# Tuning a nanobody against ribosomal protein eS24

The target is small ribosomal subunit protein eS24 from a Candidatus Diapherotrites archaeon.

Target sequence: MNMELEIEGRHKNMLLHREEINFEILNVKKTPSRAEVRAKIAGSLGVNEELVMVDEIDHEFGSTRIVGFAKKYDSVEDLKRIESTHMRKRHGEQIEEKKKDEEKK

Starting nanobody, numbered sequentially rather than by an antibody scheme: EVQLVESGGGLVQPGGSLRLSCAASGGTSDNSSMGWFRQAPGKEREFVAAIRLIFQSPAYADSVKGRFTISADNSKNTAYLQMNSLKPEDTAVYYCAKKAFGASPDWGQGTLVTVSS

Co-folded model of the target and the binder:
């Protein structure tokens, strides 16, 4: 509730089938979790959070303002094709690595 | 390495105005912010204002909103703080800072602002 999110810029990347979003969060006392930021951005965009990846967040001069970069994909398929396994795990996705290797997909 | 040089501090009467400048040498303007902090005697350093250089999006502390205006000239790698309607409680050393995304900030040495009759 104390998170006041503002979108600073949105740019469509047609090659990667995603919007690239620069955002800021104002009046922050504690560092929000990646999950909290993801949910807030998805809500602001009116989309399902599964389409949103939070790439980087940075505390501007301490905890007075948080700035960051996020991506909203056109589809989950696009997201899974582009985003690394590492980044997807950082957003809470469960990935079965061994079985995927055996299926070669 | 970024060096920051503040200027424009001084003595001013209540209700007066001052304009601070902070010229940065080195670094880039793209994904960086510049800002101002201040520290009064016996108090902790507090945020005053910041601006995202590429987007020119400012942020202000509540105590200065409506009286202070931050701006930046990216071609000169310089940020400005226009301080209007100054009050004695604005008396402090004002520090400029510049921070690239994901990096630690660089700080200036400070410029003293004294608001007194």
């Amino acid at each position: 509730m104390n998170m006041e999110l503002e979108i600073e810029g949105r740019h469509k990347n047609m090659l990667l089938h995603r919007e690239e979003i620069n955002f800021e969060i104002l009046n922050v006392k504690k560092t929000p979790s990646r999950a909290e930021v993801r949910a807030k951005i998805a809500g602001s965009l009116g989309v399902n959070e599964e389409l949103v990846m939070v790439d980087e967040i940075d505390h501007e001069f301490g905890s007075t303002r948080i700035v960051g970069f996020a991506k909203k994909y056109d589809s989950v398929e696009d997201l899974k094709r582009i985003e690394s396994t590492h980044m997807r795990k950082r957003h809470g996705e469960q990935i079965e690595e061994k079985k995927k290797d055996e299926e070669k997909k | 390495e970024v060096q920051l040089v503040e200027s424009g501090g001084g003595l001013v009467q209540p209700g007066g105005s001052l304009r601070l400048s902070c010229a940065a040498s080195g670094g880039t303007s793209d994904n960086s912010s510049m800002g101002w902090f201040r520290q009064a005697p016996g108090k902790e350093r507090e945020f005053v204002a910041a601006i995202r250089l590429i987007f020119q999006s400012p942020a202000y502390a509540d105590s200065v909103k409506g009286r202070f205006t931050i701006s930046a000239d990216n071609s000169k790698n310089t940020a400005y703080l226009q301080m209007n309607s100054l009050k004695p409680e604005d008396t402090a050393v004002y520090y400029c800072a510049k921070k690239a995304f994901g990096a630690s900030p660089d700080w200036g040495q400070g410029t003293l602002v004294t608001v007194s009759s």

Every structure here was computed rather than measured, as was every verdict on whether a change helps binding, hurts it or leaves it alone.

## Candidate 1: S29D+S57T+G102L

S29D+S57T+G102L, one change in each of the nanobody's three CDR loops, was predicted to leave binding about where it was. Neither this candidate nor the starting design could be placed reliably on the target, so there were no contacts to compare. The starting design remained the baseline.

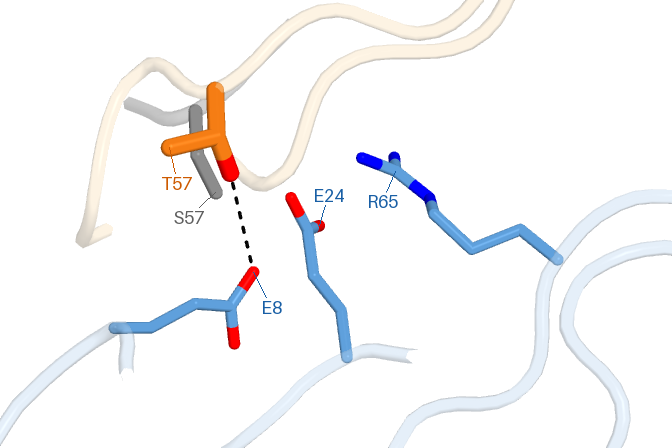
S57T near target Glu8, Glu24 and Arg65, with the old side chain in gray, the new one in orange and target residues in blue. Each close-up shows one of several predicted models, with close polar atoms joined by dashes; the text counts only contacts that most of the models share.

## Candidate 2: Q56G+S57P+F101I

Q56G+S57P+F101I came out behind in the prediction and was dropped. It put a flexible glycine beside a rigid proline in CDR2 and removed an aromatic ring from CDR3. With the binding mode still uncertain, contacts could not explain the decline.

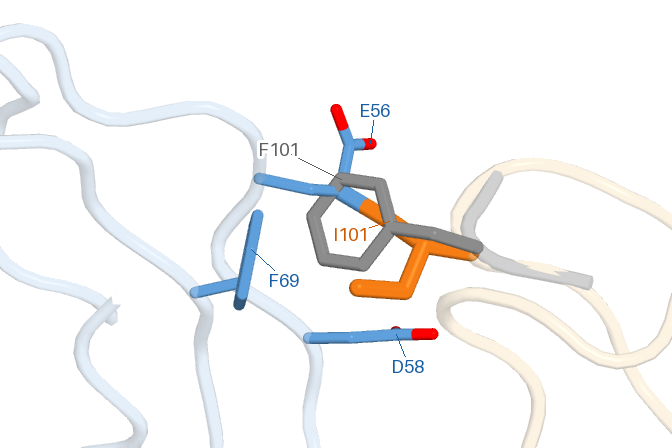
F101I with target Glu56, Asp58 and Phe69, the old binder laid onto the new pose.

## Candidate 3: A59L

A59L, in CDR2, was predicted to improve binding greatly. A well-defined complex emerged, in which the new leucine rested against target Thr64 and Arg65. Leucine reaches farther than alanine and can cover both threonine's methyl group and the hydrocarbon stem of arginine, which may have been enough to anchor one orientation. This candidate became the baseline.

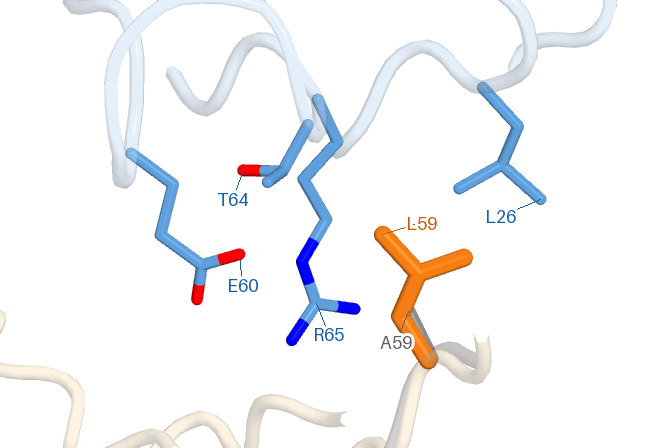
A59L among target Leu26, Glu60, Thr64 and Arg65.

## Candidate 4: F55N+A97M

F55N+A97M was strongly disfavored by the calculation. In the baseline, Phe55 of CDR2 lay across target Glu8, Gly9 and Asn22, while Ala97 of CDR3 touched target Phe61. With the ring exchanged for a small amide and the alanine lengthened to methionine, the model no longer settled on a complex. Lost surface at one site or crowding at the other could have been responsible, and neither change was kept.

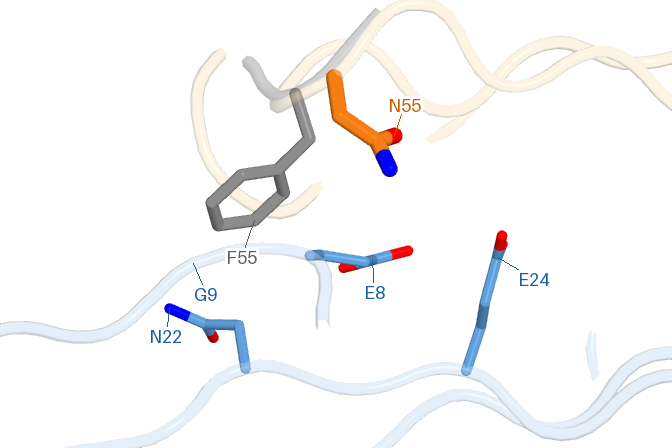
F55N beside target Glu8, Gly9, Asn22 and Glu24.

## Candidate 5: S33R+F55K+A97V

S33R+F55K+A97V was expected to be a much weaker binder and was discarded. Ser33 of CDR1 had hydrogen-bonded to target Glu60 and also touched target Phe61. Positive charges might seem suited to this site and to binder position 55, since both face glutamates, yet the orientation became uncertain. The candidate also removed the ring at 55 and enlarged Ala97, so no single change could be blamed.

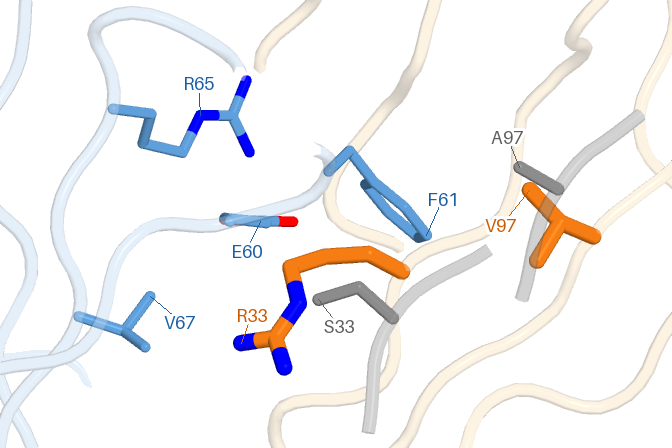
S33R and A97V with target Glu60, Phe61, Arg65 and Val67.

## Candidate 6: G102L

G102L, on its own, was predicted to be advantageous. Gly102 in CDR3 had formed a backbone hydrogen bond to target Asp58. Leucine preserved that bond and added side-chain contact with target Glu56 and Asp58, probably helping by covering more of the strand they lie on. The same change had been part of candidate 1, where no defined interface existed to build on. This time it joined the baseline.

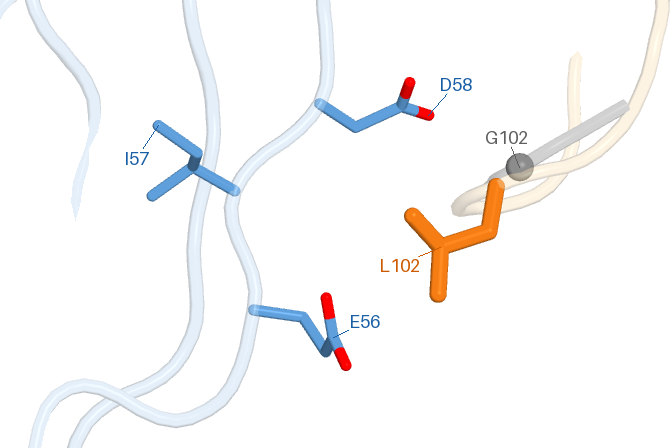
G102L next to target Glu56, Ile57 and Asp58.

## Candidate 7: F55Y

F55Y was predicted to be tolerated, with no clear gain. Tyrosine stayed against target Glu8 and Asn22 and formed a hydrogen bond to the latter, but gave up the contact with target Gly9. The two effects may have canceled, or the bond may have been worth little, since water can satisfy an exposed polar group too. The baseline kept Phe55.

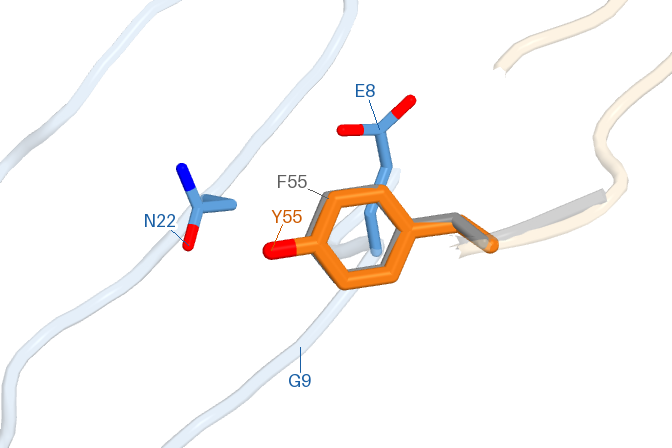
F55Y alongside target Glu8, Gly9 and Asn22.

## Candidate 8: N31G+S57D

N31G+S57D came out far behind in the prediction. Asn31 in CDR1 had only grazed target Asn22, and Ser57 in CDR2 had made a backbone hydrogen bond to target Arg65. The candidate could not be positioned with confidence and was set aside. Aspartate may have been repelled by nearby target Glu8 and Glu24, though glycine could also have loosened CDR1.

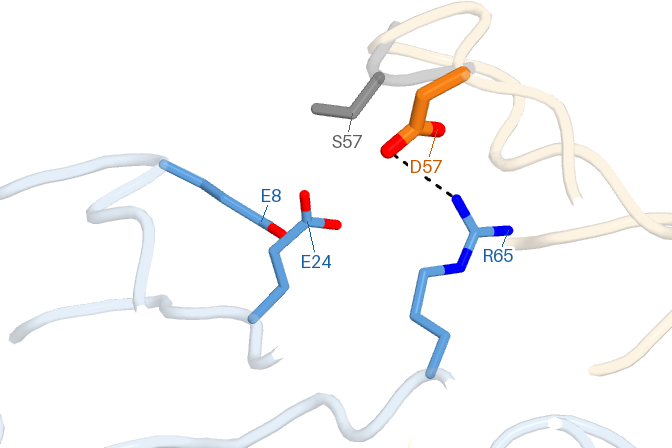
S57D near target Glu8, Glu24 and Arg65.

## Candidate 9: K99F

K99F was predicted to be highly damaging. Lys99 in CDR3 had done two jobs, forming a salt bridge with target Asp58 and lying against target Glu60 and Phe61. Phenylalanine offers a hydrophobic surface but no charge for this acidic stretch, which plausibly explains why the modelled complex lost its definition. Lysine stayed.

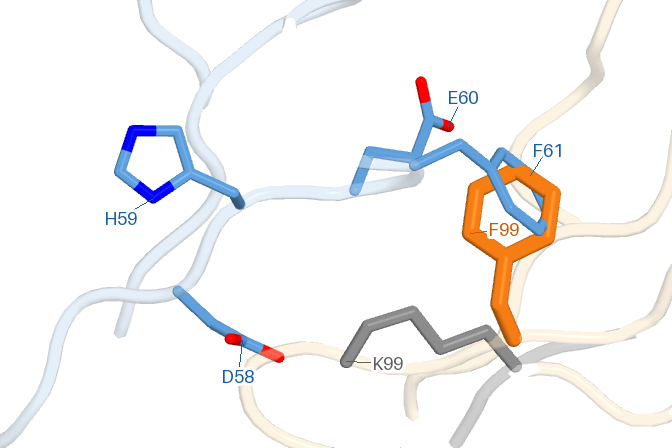
K99F with target Asp58, His59, Glu60 and Phe61, the variant laid onto the earlier design's pose.

## Candidate 10: F101I

F101I was predicted to impair binding severely. Phe101 in CDR3 had spanned two target strands, touching Glu56, Ile57 and Asp58 on one and Val67 and Gly68 on the other. Isoleucine reached only Asp58 and Val67. Both side chains are hydrophobic, so shape was the likely difference: a flat ring can cover a stretch of sheet that a shorter, branched group cannot. The change was rejected.

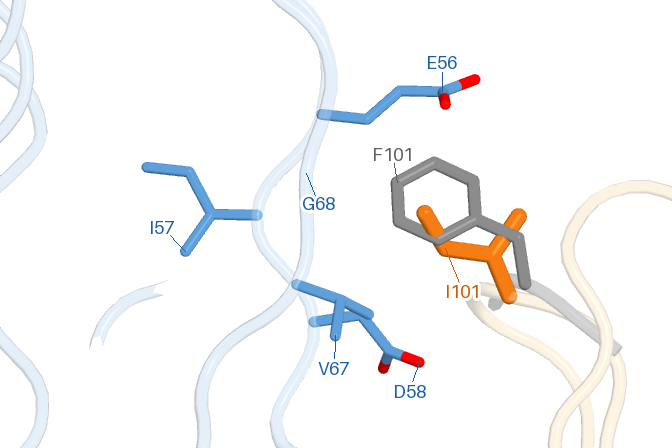
F101I over target Glu56, Ile57, Asp58, Val67 and Gly68.

## Candidate 11: A50V+I51L+L59F

A50V+I51L+L59F, all in CDR2, was expected to bind far more weakly. Val50 touched target Phe61 as alanine had, and Leu51 brushed target Arg65 but no longer Glu60. Phe59 added target Leu26 to its Thr64 and Arg65 contacts.

Elsewhere, binder Arg52 left target Arg65 and gained a hydrogen bond to the backbone of target Phe23, while binder Ser33 and Lys99 both stopped resting against target Glu60. The extra bulk may have shifted the fit, with the new contacts failing to make up for the old. None of the three changes was retained.

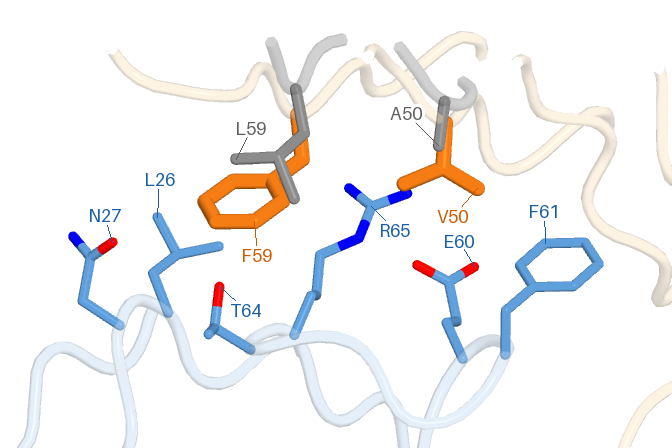
L59F and A50V with target Leu26, Asn27, Glu60, Phe61, Thr64 and Arg65.

## Candidate 12: I54R+S57I

I54R+S57I, also in CDR2, was favored by the calculation. Ile57 kept the backbone hydrogen bond to target Arg65 and added contact with target Glu8. Arg54 lightly touched target His11 and Asn22, where isoleucine had made no lasting contact, and binder Lys99 gained a hydrogen bond to the backbone of target His59. Fuller packing or added positive charge near an acidic surface could have helped, but the two changes were not tested separately. Both entered the baseline.

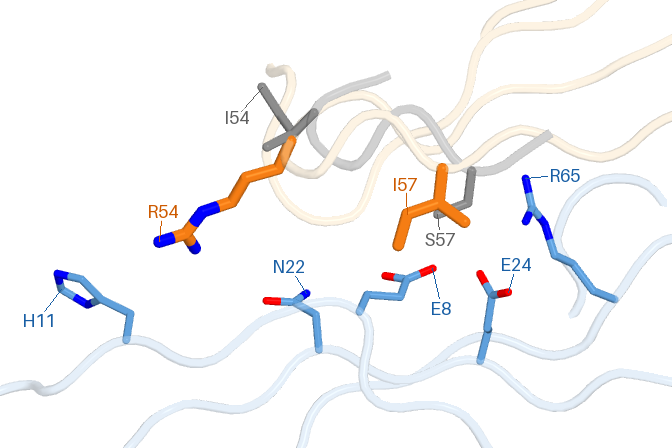
S57I and I54R with target Glu8, His11, Asn22, Glu24 and Arg65.

## Candidate 13: L102I

L102I made little difference to predicted binding. Isoleucine held on to the backbone hydrogen bond and side-chain contact with target Asp58, but did not reach target Glu56. This suggested that the earlier gain from leucine did not hinge on Glu56, and that either aliphatic shape would serve. Leu102 remained in the baseline.

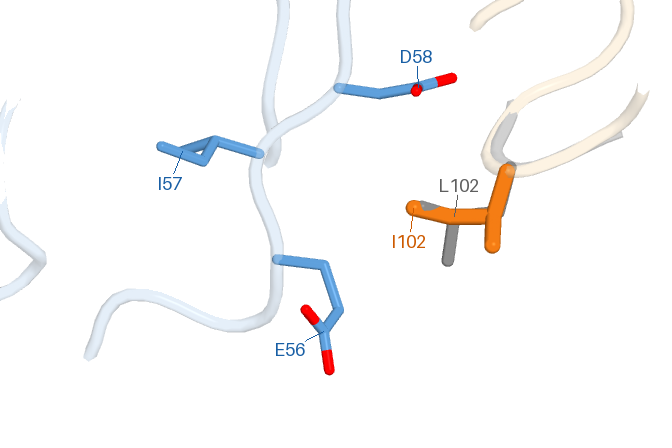
L102I beside target Glu56, Ile57 and Asp58.

## Candidate 14: K99T

K99T was heavily disfavored by the calculation and was not adopted. Threonine is short and uncharged, a poor substitute for a lysine that had paired with target Asp58, bonded to the His59 backbone and touched Glu60 and Phe61. No dependable complex was found. With a large aromatic and a small polar residue both faring badly here, the position appeared to need lysine's combination of reach and charge.

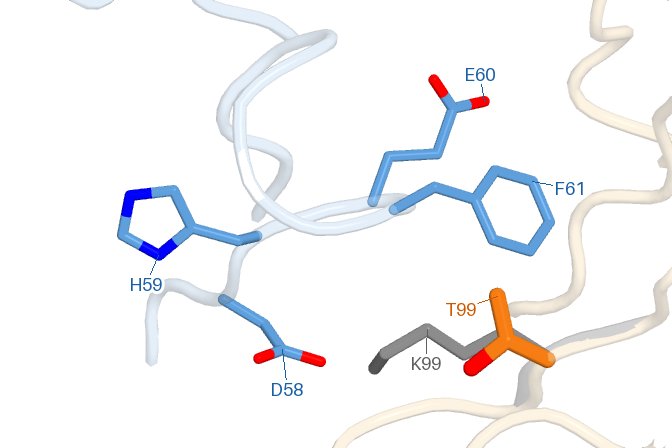
K99T with target Asp58, His59, Glu60 and Phe61, the variant laid onto the earlier design's pose.

## Candidate 15: F55Y+A100E+S104L

F55Y+A100E+S104L came out ahead in the prediction. Tyr55 touched target Glu8, Gly9 and Asn22, just as phenylalanine had. In CDR3, Glu100 only skimmed target Asp58, like the alanine before it, and position 104 made no persistent contact as either serine or leucine. The contacts therefore did not explain the gain, and F55Y alone had been neutral in an earlier baseline. All three changes were carried forward together.

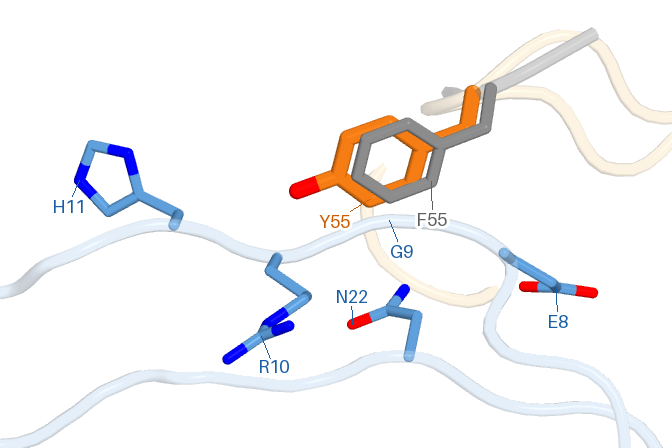
F55Y near target Glu8, Gly9, Arg10, His11 and Asn22.

## Candidate 16: P105M

P105M was predicted to impair binding sharply. Proline and methionine at this CDR3 position both touched target Phe61, so no lost contact accounted for the result. Proline restricts the backbone and may have held the loop in a useful shape that flexible methionine could not maintain. Pro105 was kept.

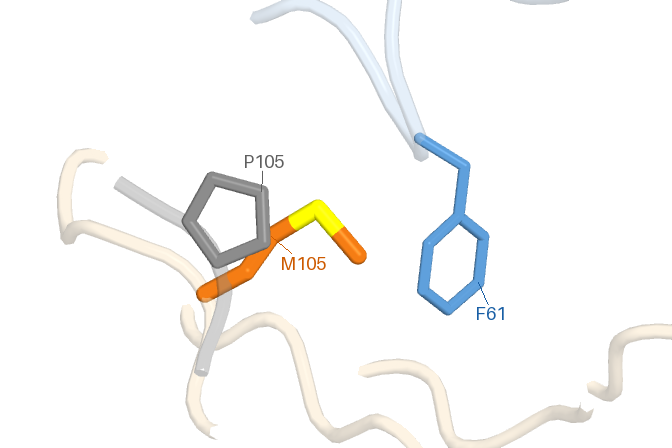
P105M next to target Phe61.

## Candidate 17: A97F

A97F was expected to be a far weaker binder. Phe97 still touched target Phe61, and binder Trp107 now did as well, but binder Ser33 and Ala50 lost their contacts with it. The backbone hydrogen bond from binder Ile57 to target Arg65 also disappeared. The larger side chain seemed to have displaced Phe61 from its pocket, a reading consistent with the poor showing of the candidates carrying Met97 or Val97. The baseline was unchanged.

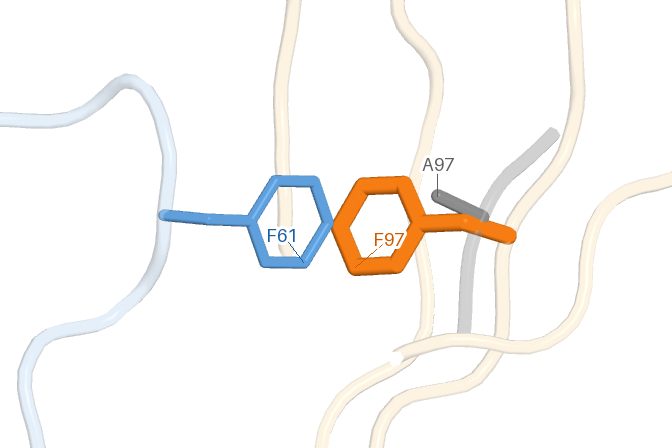
A97F next to target Phe61.

## The final design

The best design overall was candidate 15, carrying I54R+F55Y+S57I+A59L+A100E+G102L+S104L. It was predicted to bind far better than the starting nanobody, with a confidently modelled interface.

Final sequence: EVQLVESGGGLVQPGGSLRLSCAASGGTSDNSSMGWFRQAPGKEREFVAAIRLRYQIPLYADSVKGRFTISADNSKNTAYLQMNSLKPEDTAVYYCAKKEFLALPDWGQGTLVTVSS

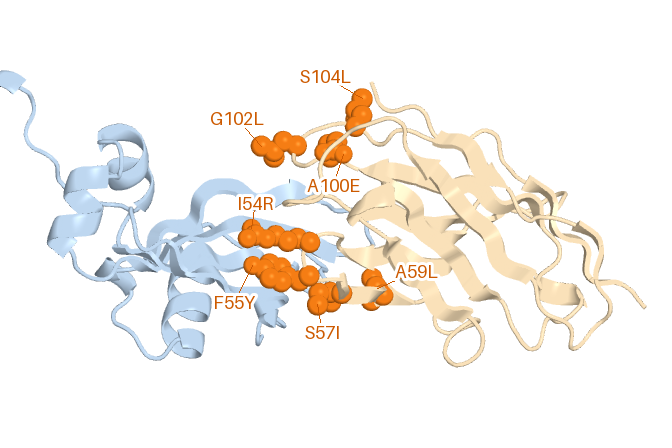
The whole final complex, with the target in pale blue, the binder in pale orange and side chains that differ from the start as orange spheres.

## What this target wants from a binder

The predictions favor a pocket for target Phe61, lined by binder Ser33, Phe37, Ala50, Ala97, Lys99 and Pro105, with Ser33 also hydrogen-bonding to target Glu60. Alanine at 97 and proline at 105 were each favored over a larger replacement tested alone. Positions 33 and 50 were enlarged only alongside other changes, so the case for keeping them small is less direct.

Around target Asp58, the calculations favor lysine at binder position 99 for its salt bridge, a broad ring at 101 reaching across to target Val67 and Gly68, and leucine or isoleucine at 102 with its backbone hydrogen bond intact.

At target Thr64 and Arg65, they favor leucine at binder position 59, the change that first gave a defined complex, with framework Phe47 also covering Thr64. Nearby, binder Arg52 forms a salt bridge with target Glu8, Ile57 touches Glu8 and bonds to Arg65 through its backbone, and either phenylalanine or tyrosine suits position 55, over target Glu8, Gly9 and Asn22.

The predictions argue against crowding target Phe61, removing the binder's charge at 99 or trading its ring at 101 for a branched side chain. More tentatively, they discourage losing the ring at 55 or placing an acid at 57. Added contacts were not favored when established ones were lost along the way.